# Binding the small subunit of 3-isopropylmalate dehydratase

A phenylalanine just beyond two consecutive prolines marks this site on the target, the small subunit of bacterial 3-isopropylmalate dehydratase. Facing it is a helical minibinder of 63 residues.

Target sequence: MIEGKAIILGNNIDTDQIYPGKYLPITDPVEMAPHALEGLAEDYSEKLKGAIIIAGKNFGCGSSREQAAISLKYAGVNAIVAESFARIFYRNAINQGILLCQVDKKPKAGDDDIISIDIDNSVIITPSERVNFTPLPPFLLEIINRGGLIEYTRAILTEDE

Starting binder: MLTREEAIKVLERFLEFLEKTNNKKQAKKSASVLREIIFEQYPPDEDVSKIWKKILKELEKIQ

Computed backbone of the complex, before any changes:
């Protein structure tokens, strides 16, 4: 069970809105985090710690900017719920260990609502409804549960020692 | 960023997963994502390609 405050976004949230191109020279993920969602609002990153993003179609569209996923991870986002994800953003988020929940329709929720995600039953719980999400492929879910690809590889190499 | 040894190990674990799964659609989705993640860092060498060929073969077997 994952829980967090809702951050409600619309459709077509692109990688420049998530992580503006002027910050691409930054290489330290900790320094990237304050700029998460800065393309939408200046102070947005402070709201992201422990948050659950609820968005519409094509979240992460635009360029193949991996910093978009990195900035959201290090800002402390617990999960992203969306009607669809751009393919490159999806893989970058899996690589970073961010839980992605694809839904047929955007769950009804307002700002500051507490959202719960039951991964085992593939359901998103808002104050007003329960919405099923497409179950993640089990192998990808294991990578996410380990904290991303690097942490996953560390775990499996340790098991073989 | 994965070492060559780490990439091979992840692919071997995925091959083991494929031998036990009965959901071809989910397996194909995982394979597509994993291929992009692994091969983004470097072109596949002989050993990685050999494992990937086994993965494709196992995908074909799943109902």
């Amino acid at each position: 069970m994952i829980e967090g405050k809702a951050i409600i976004l619309g459709n077509n949230i692109d990688t420049d809105q998530i992580y503006p191109g002027k910050y691409l020279p930054i290489t330290d993920p900790v320094e990237m985090a304050p700029h998460a969602l800065e393309g939408l609002a200046e102070d947005y990153s402070e709201k992201l710690k422990g948050a659950i993003i609820i968005a519409g179609k094509n979240f992460g569209c635009g360029s193949s900017r991996e910093q978009a996923a990195i900035s959201l991870k290090y800002a402390g986002v617990n999960a992203i719920v969306a009607e669809s994800f751009a393919r490159i953003f999806y893989r970058n988020a899996i690589n970073q260990g961010i839980l992605l929940c694809q839904v047929d329709k955007k769950p009804k929720a307002g700002d500051d609502d507490i959202i719960s995600i039951d991964i085992d039953n593939s359901v998103i719980i808002t104050p007003s409804e329960r919405v099923n999400f497409t179950p993640l492929p089990p192998f990808l879910l294991e990578i996410i549960n380990r904290g991303g690809l690097i942490e996953y590889t560390r775990a499996i190499l340790t098991e073989d020692e | 960023m994965l070492t060559r040894e780490e990439a091979i190990k992840v692919l071997e674990r995925f091959l083991e997963f494929l031998e036990k799964t009965n959901n071809k659609k989910q397996a194909k989705k995982s394979a597509s994502v994993l291929r992009e993640i692994i091969f983004e860092q470097y072109p596949p060498d002989e050993d990685v390609s050999k494992i990937w060929k086994k993965i494709l073969k196992e995908l074909e077997k799943i109902q």

Every structure and effect on binding here comes from computation, not experiment. Each design mutates the incumbent, the best binder so far. Residues cited with numbers above 63 are the target's; the rest are the binder's.

## Design 1

Problem: Should we expect glutamine in place of Leu2 and aspartate in place of Glu36 to leave binding intact, or change it?

Solution: Leave it intact, by prediction; the incumbent stays. Loop position 2 loses target Leu149 and Thr153. In helix 2, the shorter Asp36 gives up Arg91 but keeps the salt bridge to Arg87.

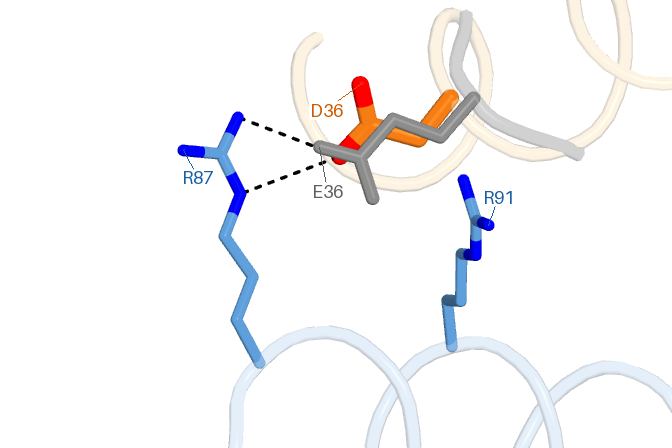
Aspartate (orange) in place of Glu36 (gray), with target Arg87 and Arg91 (blue). The close-ups each come from a single predicted structure, whose polar contacts are dashed; the description keeps to bonds found in a majority of the models.

## Design 2

Problem: Do tyrosine in place of Phe17, alanine in place of Ser30 and threonine in place of Val33 improve predicted binding?

Solution: Yes, an improvement is predicted, and this becomes the incumbent. Tyr17, in helix 1, keeps the aromatic contact with target Pro138 and Phe139. In helix 2, Ala30 trades Leu140 for Pro137, while Thr33 retains Tyr90 and Leu140 but loses Arg91. No single mutation can be credited.

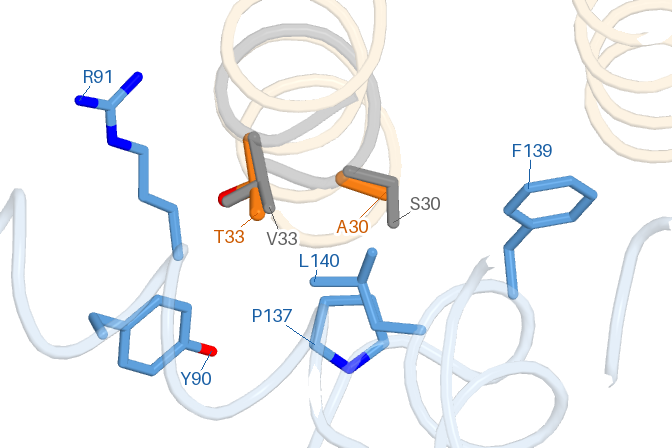
Threonine in place of Val33 and alanine in place of Ser30, with target Tyr90, Pro137 and Leu140.

## Design 3

Problem: With phenylalanine in place of Leu2, glutamine in place of Lys9 and tryptophan in place of Arg13, would binding suffer?

Solution: Yes, predicted binding suffers greatly, and no reliable bound arrangement emerges. In the incumbent's helix 1, Lys9 pairs with target Asp160, and Arg13 with Glu159 and Asp160. Neutral replacements cannot form these salt bridges, a plausible cause.

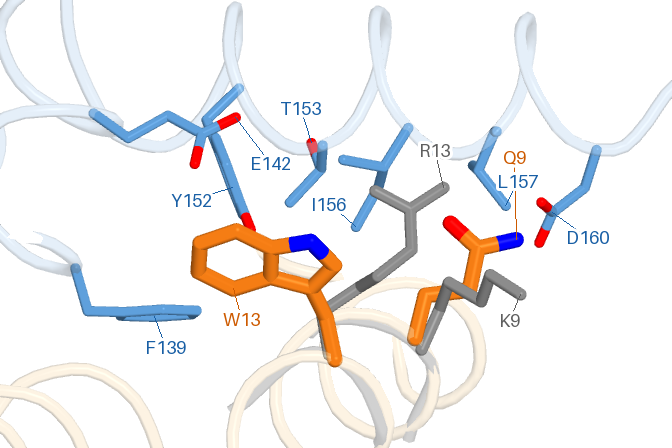
Tryptophan in place of Arg13 and glutamine in place of Lys9, laid onto the earlier pose, with target Phe139 and Asp160.

## Design 4

Problem: Would methionine in place of Leu2, arginine in place of Lys9 and lysine in place of Glu40 make a poorer binder than the incumbent?

Solution: No, it is predicted to bind about as well, and is not kept. Met2 holds only target Leu149, which Ile38 now reaches too. Arg9 preserves the Asp160 salt bridge. Lys40 pairs with Glu66 and hydrogen-bonds to Asn92, gains perhaps offset by repulsion from Glu40's former partner, Arg91.

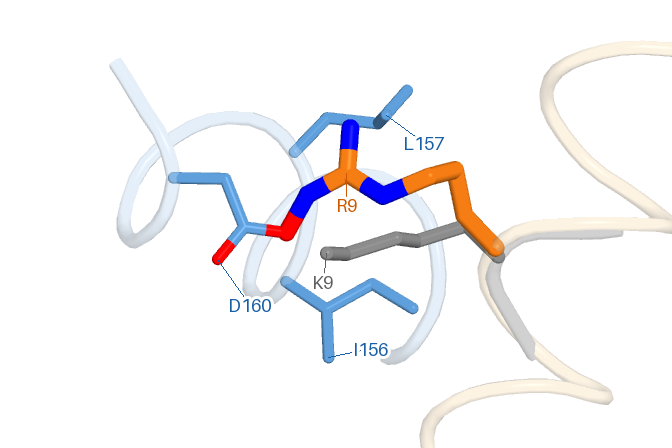
Arginine in place of Lys9, with target Ile156, Leu157 and Asp160.

## Design 5

Problem: Is weaker binding predicted with arginine in place of Lys9, isoleucine in place of Arg13 and leucine in place of Glu36?

Solution: Yes, much weaker binding is predicted, and the binder cannot be placed with confidence. Arg9 is tolerated in Design 4, so suspicion falls on removing the charges that pair Arg13 with target Glu159 and Asp160, and Glu36 with Arg87.

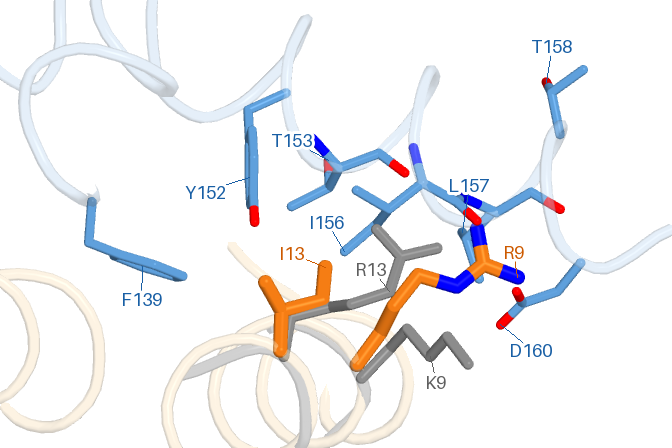
Isoleucine in place of Arg13 and arginine in place of Lys9, laid onto the earlier pose, with target Phe139 and Asp160.

## Design 6

Problem: Should we expect lysine in place of Arg4, asparagine in place of Gln41 and glutamine in place of Glu58 to change binding?

Solution: No, predicted binding is intact, and the incumbent remains. Positions 4 and 58 make no lasting target contact. Asn41 settles against target Leu149, which Gln41 only grazes, while Leu2 loses Thr153.

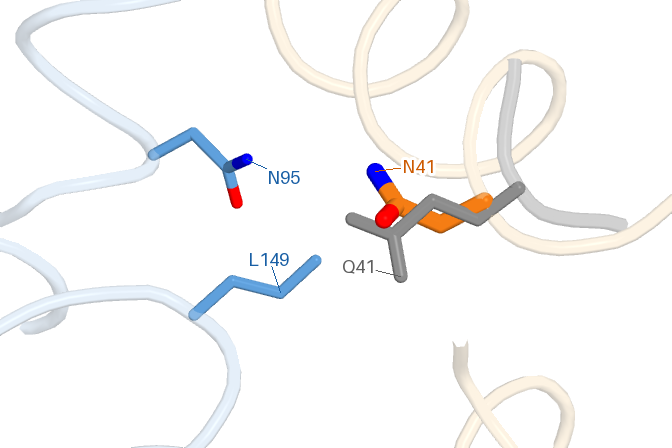
Asparagine in place of Gln41, with target Asn95 and Leu149.

## Design 7

Problem: Do methionine in place of Leu2, valine in place of Lys28 and glycine in place of Ala30 represent an improvement?

Solution: No, a predicted regression. Met2 loses target Thr153, as it does harmlessly in Design 4, and position 28 stays out of contact. Gly30 is the likelier cause: lacking alanine's methyl group, it only brushes Pro137 and Leu140, and glycine tends to loosen helices.

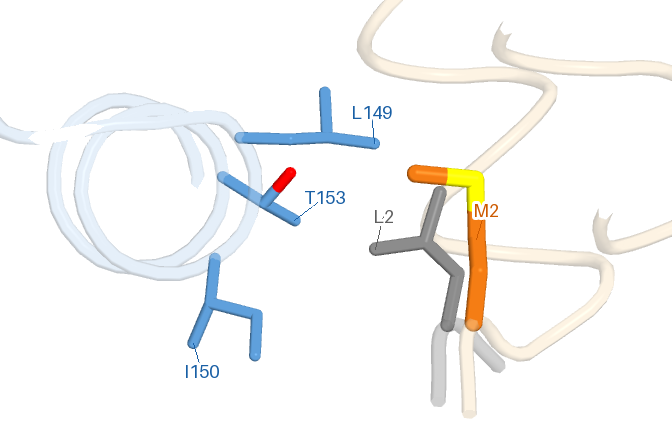
Methionine in place of Leu2, with target Leu149, Ile150 and Thr153.

## Design 8

Problem: With methionine in place of Leu2, isoleucine in place of Thr33 and alanine in place of Glu40, would binding suffer?

Solution: No, it is expected to hold steady; the incumbent stays. Ile33, branched like threonine, keeps target Tyr90 and Leu140. Positions 2 and 10 lose Thr153, and Ala40 gives up the Arg91 salt bridge, which therefore seems dispensable.

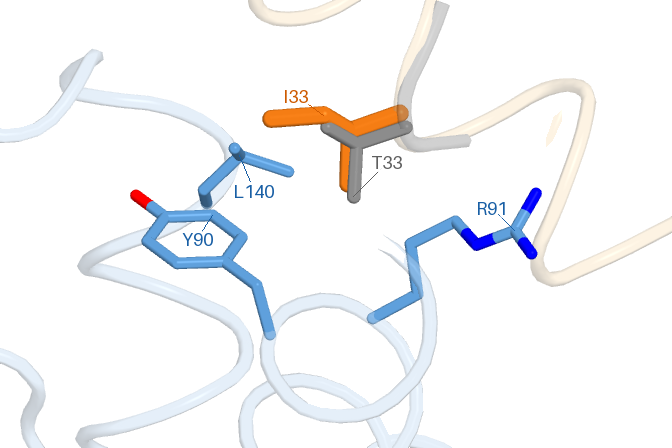
Isoleucine in place of Thr33, with target Tyr90, Arg91 and Leu140.

## Design 9

Problem: Would a variant with threonine in place of Arg13, tyrosine in place of Gln26 and arginine in place of Lys29 bind less well?

Solution: Yes, far less well, as modelled. Short, neutral Thr13 loses the salt bridges and scarcely reaches target Phe139 and Ile156, probably the main damage. In helix 2, Tyr26 adds Pro135, but positions 29 and 33 lose Tyr90.

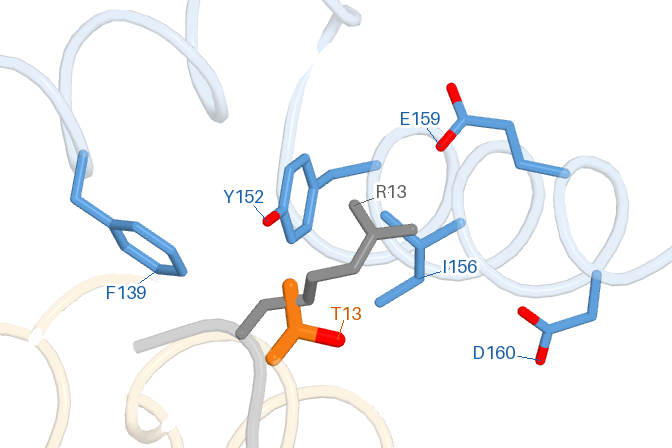
Threonine in place of Arg13, with target Phe139, Ile156, Glu159 and Asp160.

## Design 10

Problem: Would weaker binding be expected with tryptophan in place of Phe14 and leucine in place of Glu40?

Solution: Yes, far weaker binding is predicted, with no dependable model of the complex. Glu40's salt bridge to target Arg91 appears expendable in Design 8. That points toward Trp14, whose larger ring may not fit where Phe14 meets Phe139, although Leu40 could contribute.

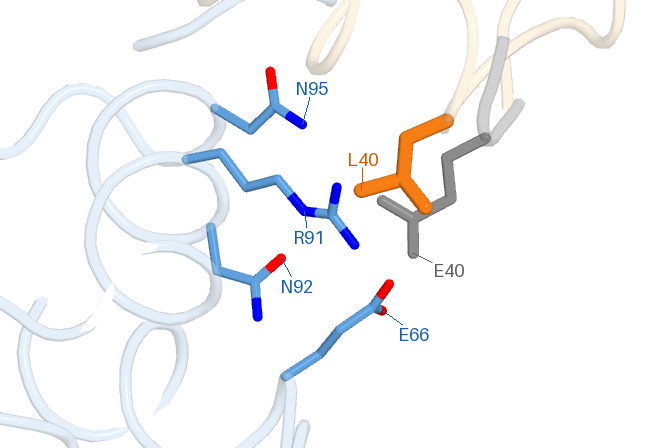
Leucine in place of Glu40, with target Glu66, Arg91 and Asn92.

## Design 11

Problem: Should we expect leucine in place of Glu6 and valine in place of Ala30 to leave binding intact, or change it?

Solution: Change it, much for the worse by prediction, leaving the binder's placement uncertain. In the incumbent, Glu6 rests on target Leu157 and Ala30 on Pro137. Branched valine may crowd a space suited to alanine, but its effect is not isolated.

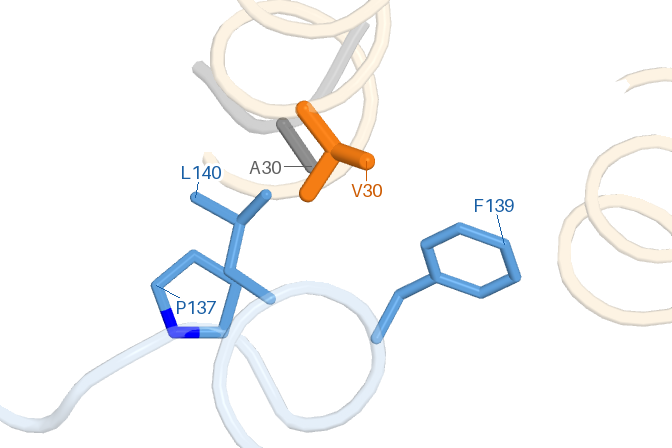
Valine in place of Ala30, with target Pro137, Phe139 and Leu140.

## Design 12

Problem: Do alanine in place of Arg13 and arginine in place of Gln26 improve modelled binding?

Solution: No, a large regression is predicted, without a trustworthy pose. Alanine has neither Arg13's reach across target Phe139 and Ile156 nor its charge. Adding arginine at position 26, which lies against Pro137 in the incumbent, apparently cannot compensate.

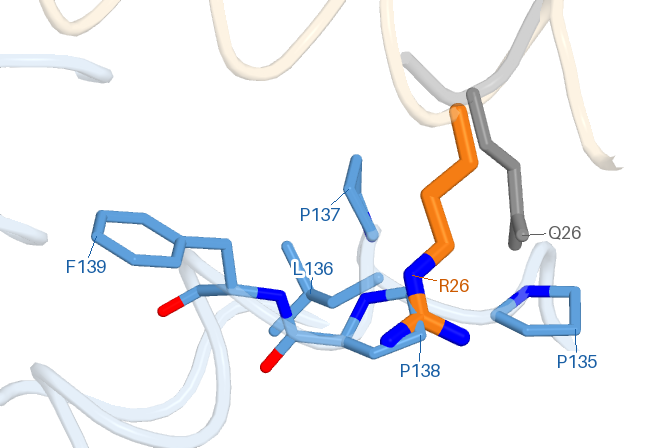
Arginine in place of Gln26, laid onto the earlier pose, with target Pro135, Pro137 and Pro138.

## Design 13

Problem: With glycine in place of Met1, glutamate in place of Lys29 and valine in place of Ile38, would binding suffer?

Solution: No, predicted binding improves greatly, making this the incumbent. Position 1 still only skims target Ile150. Glu29 keeps Pro137, and Val38 gains hydrophobic contact with Leu149. Positions 29 and 33 leave Tyr90, but Thr33 gains Ile94 and a hydrogen bond to Arg87, and Glu36 leans on Arg91. Together, the mutations seem to seat helix 2 better.

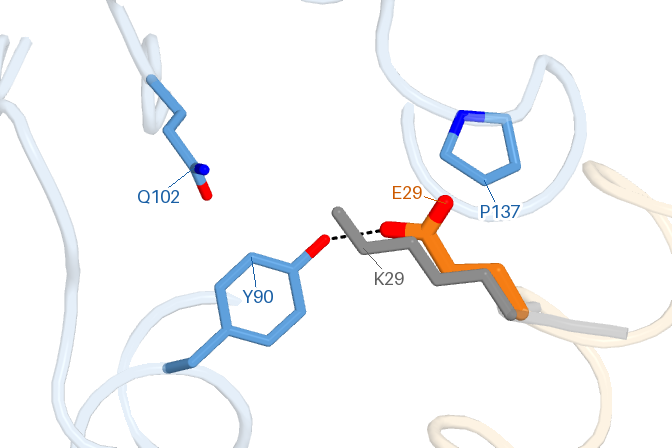
Glutamate in place of Lys29, with target Tyr90, Gln102 and Pro137.

## Design 14

Problem: Would a variant with isoleucine in place of Val10, phenylalanine in place of Tyr17 and lysine in place of Glu40 bind less well?

Solution: Yes, less well, as computed. Ile10 trades target Phe139 for Leu149, and Phe17 adds Pro138. Lys40 again pairs with Glu66 beside the like-charged Arg91. Meanwhile Val38 loses Leu149 and Gln41 its hydrogen bond to Asn95, suggesting that helix 2 is disturbed.

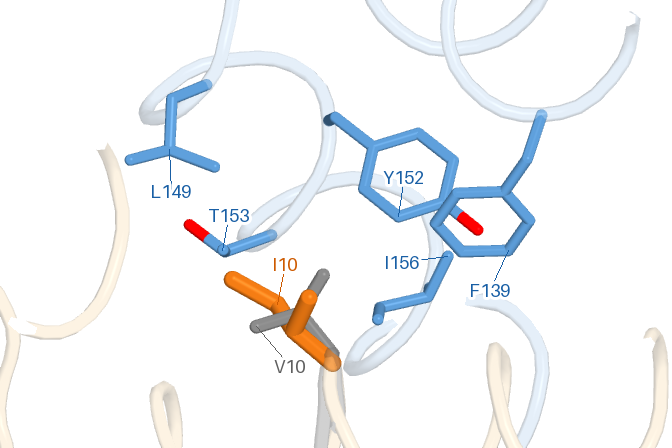
Isoleucine in place of Val10, with target Phe139, Leu149, Tyr152 and Thr153.

## Design 15

Problem: Would weaker binding be expected with methionine in place of Glu6 and isoleucine in place of Lys28?

Solution: No, better binding is predicted, and both mutations join the incumbent. Met6 keeps target Thr153 and Leu157 and adds Arg154; Val10 gains Leu149 while Leu2 loses Thr153. Since Ile28 makes no lasting contact, methionine's flexible, nonpolar chain lying along the target helix is the likelier explanation.

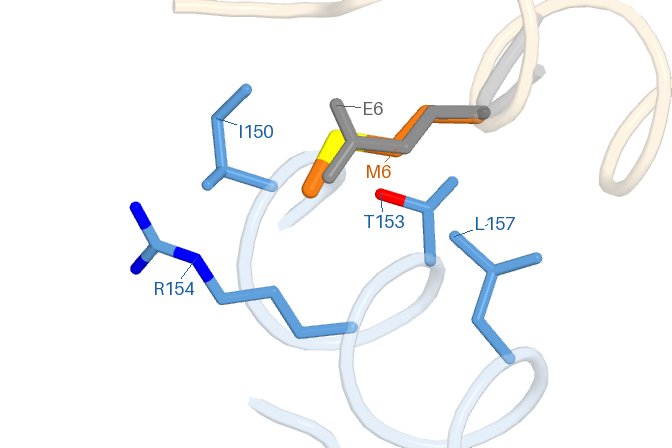
Methionine in place of Glu6, with target Thr153, Arg154 and Leu157.

## Design 16

Problem: Should we expect isoleucine in place of both Lys9 and Arg13, with arginine in place of Tyr17, to change binding?

Solution: Yes, much for the worse, by prediction. The salt bridges to target Glu159 and Asp160 vanish and the binder sits differently: Ile9 grazes Ile150, Ile13 meets Thr153, and position 17 moves from Phe139 to Leu157. The original residues may hold helix 1 in register.

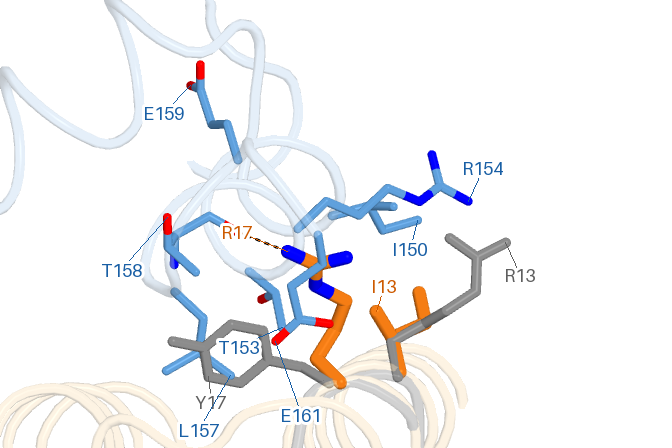
Isoleucine in place of Arg13 and arginine in place of Tyr17, the old binder laid onto the new pose, with target Thr153 and Leu157.

## Design 17

Problem: Do isoleucine in place of Arg13, serine in place of Glu29 and isoleucine in place of Leu34 represent an improvement?

Solution: No, a steep predicted regression, again in an altered pose. Ile13 lies against target Ile150 and Arg154, and position 34 exchanges Phe139 for Ile156. Ser29 loses Pro137 and the hydrogen bond the incumbent's Glu29 makes to Tyr90. Removing polar anchors from both helices may let the binder slide.

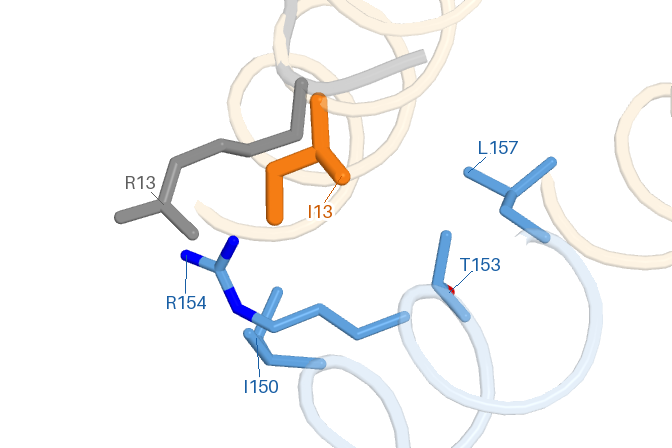
Isoleucine in place of Arg13, the old binder laid onto the new pose, with target Ile150 and Arg154.

## Design 18

Problem: With tyrosine in place of Met6 and arginine in place of Glu29, would binding suffer?

Solution: Yes, predicted binding suffers badly. Tyr6 keeps only target Thr153, while Leu2 loses Ile150, Glu5 loses Leu157 and Val10 loses Phe139. Arg29 hydrogen-bonds to the Pro135 backbone instead of Tyr90. The rigid ring, the reversed charge or both could be responsible.

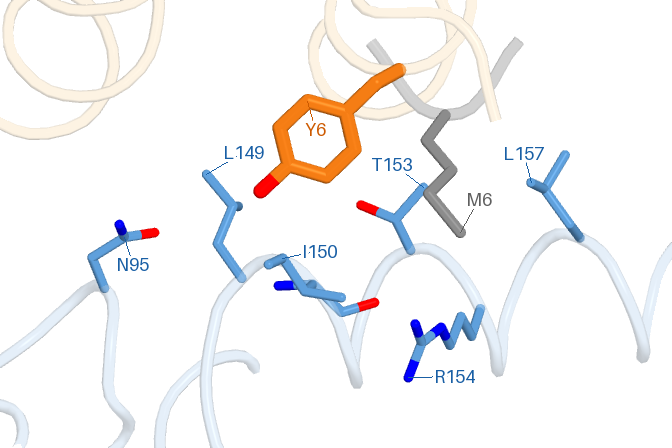
Tyrosine in place of Met6, with target Thr153, Arg154 and Leu157.

## Design 19

Problem: Would a variant with lysine in place of Glu5, methionine in place of Ile8 and valine in place of Ile62 bind less well?

Solution: No, about as well, as modelled; the incumbent stands. Position 5 touches target Leu157 with either charge, and positions 8 and 62 lie outside the interface.

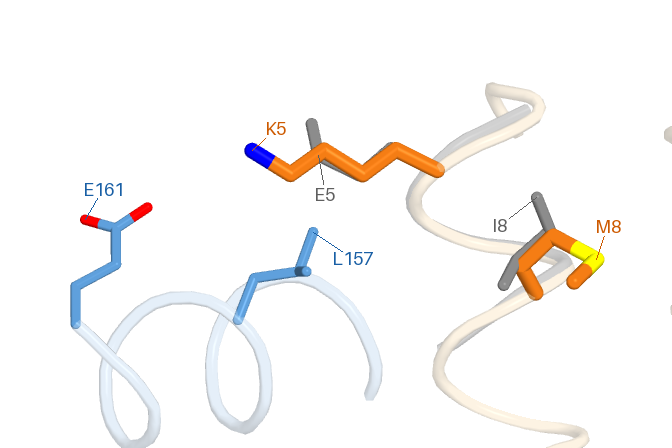
Lysine in place of Glu5 and methionine in place of Ile8, with target Leu157 and Glu161.

## What the target wants

The best binder is Design 15, which also carries the mutations of Designs 2 and 13. It is predicted to bind far better than the start, with a confidently modelled interface.

Final binder: GLTREMAIKVLERFLEYLEKTNNKKQAIEAASTLREIVFEQYPPDEDVSKIWKKILKELEKIQ

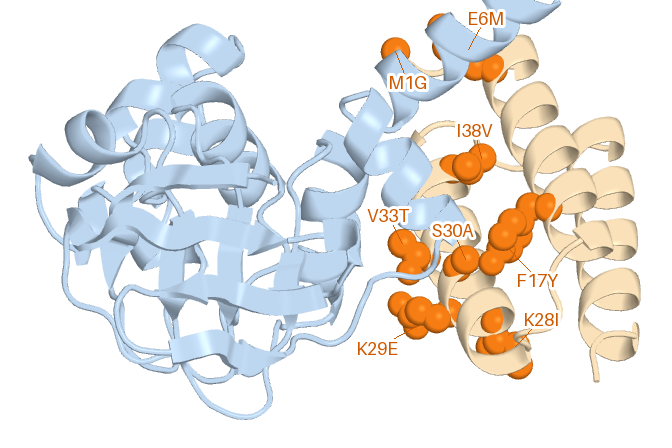
The final complex, with the target pale blue, the binder pale orange and side chains changed from the start as orange spheres.

In helix 1, the predictions favor long, positive side chains: lysine or arginine at 9 for target Asp160, and above all Arg13, which crosses Phe139 and Ile156 and pairs with Glu159 and Asp160. They favor flexible Met6 along Thr153, Arg154 and Leu157. Val10, Phe14 and Tyr17 join Leu34 of helix 2 in a largely nonpolar collar around Phe139.

In helix 2, they favor small Ala30 against Pro137 and Leu140, and aliphatic Ile37 and Val38 on Leu149. Polar partners complete the face: Glu29 for Tyr90; Ser32, Thr33 and Glu36 for Arg87; and Gln41 for Asn95.

They disfavor designs that replace Arg13 or carry glycine or valine at 30, tryptophan at 14, tyrosine at 6 or arginine at 29. Because the mutations come in groups, each preference remains an inference.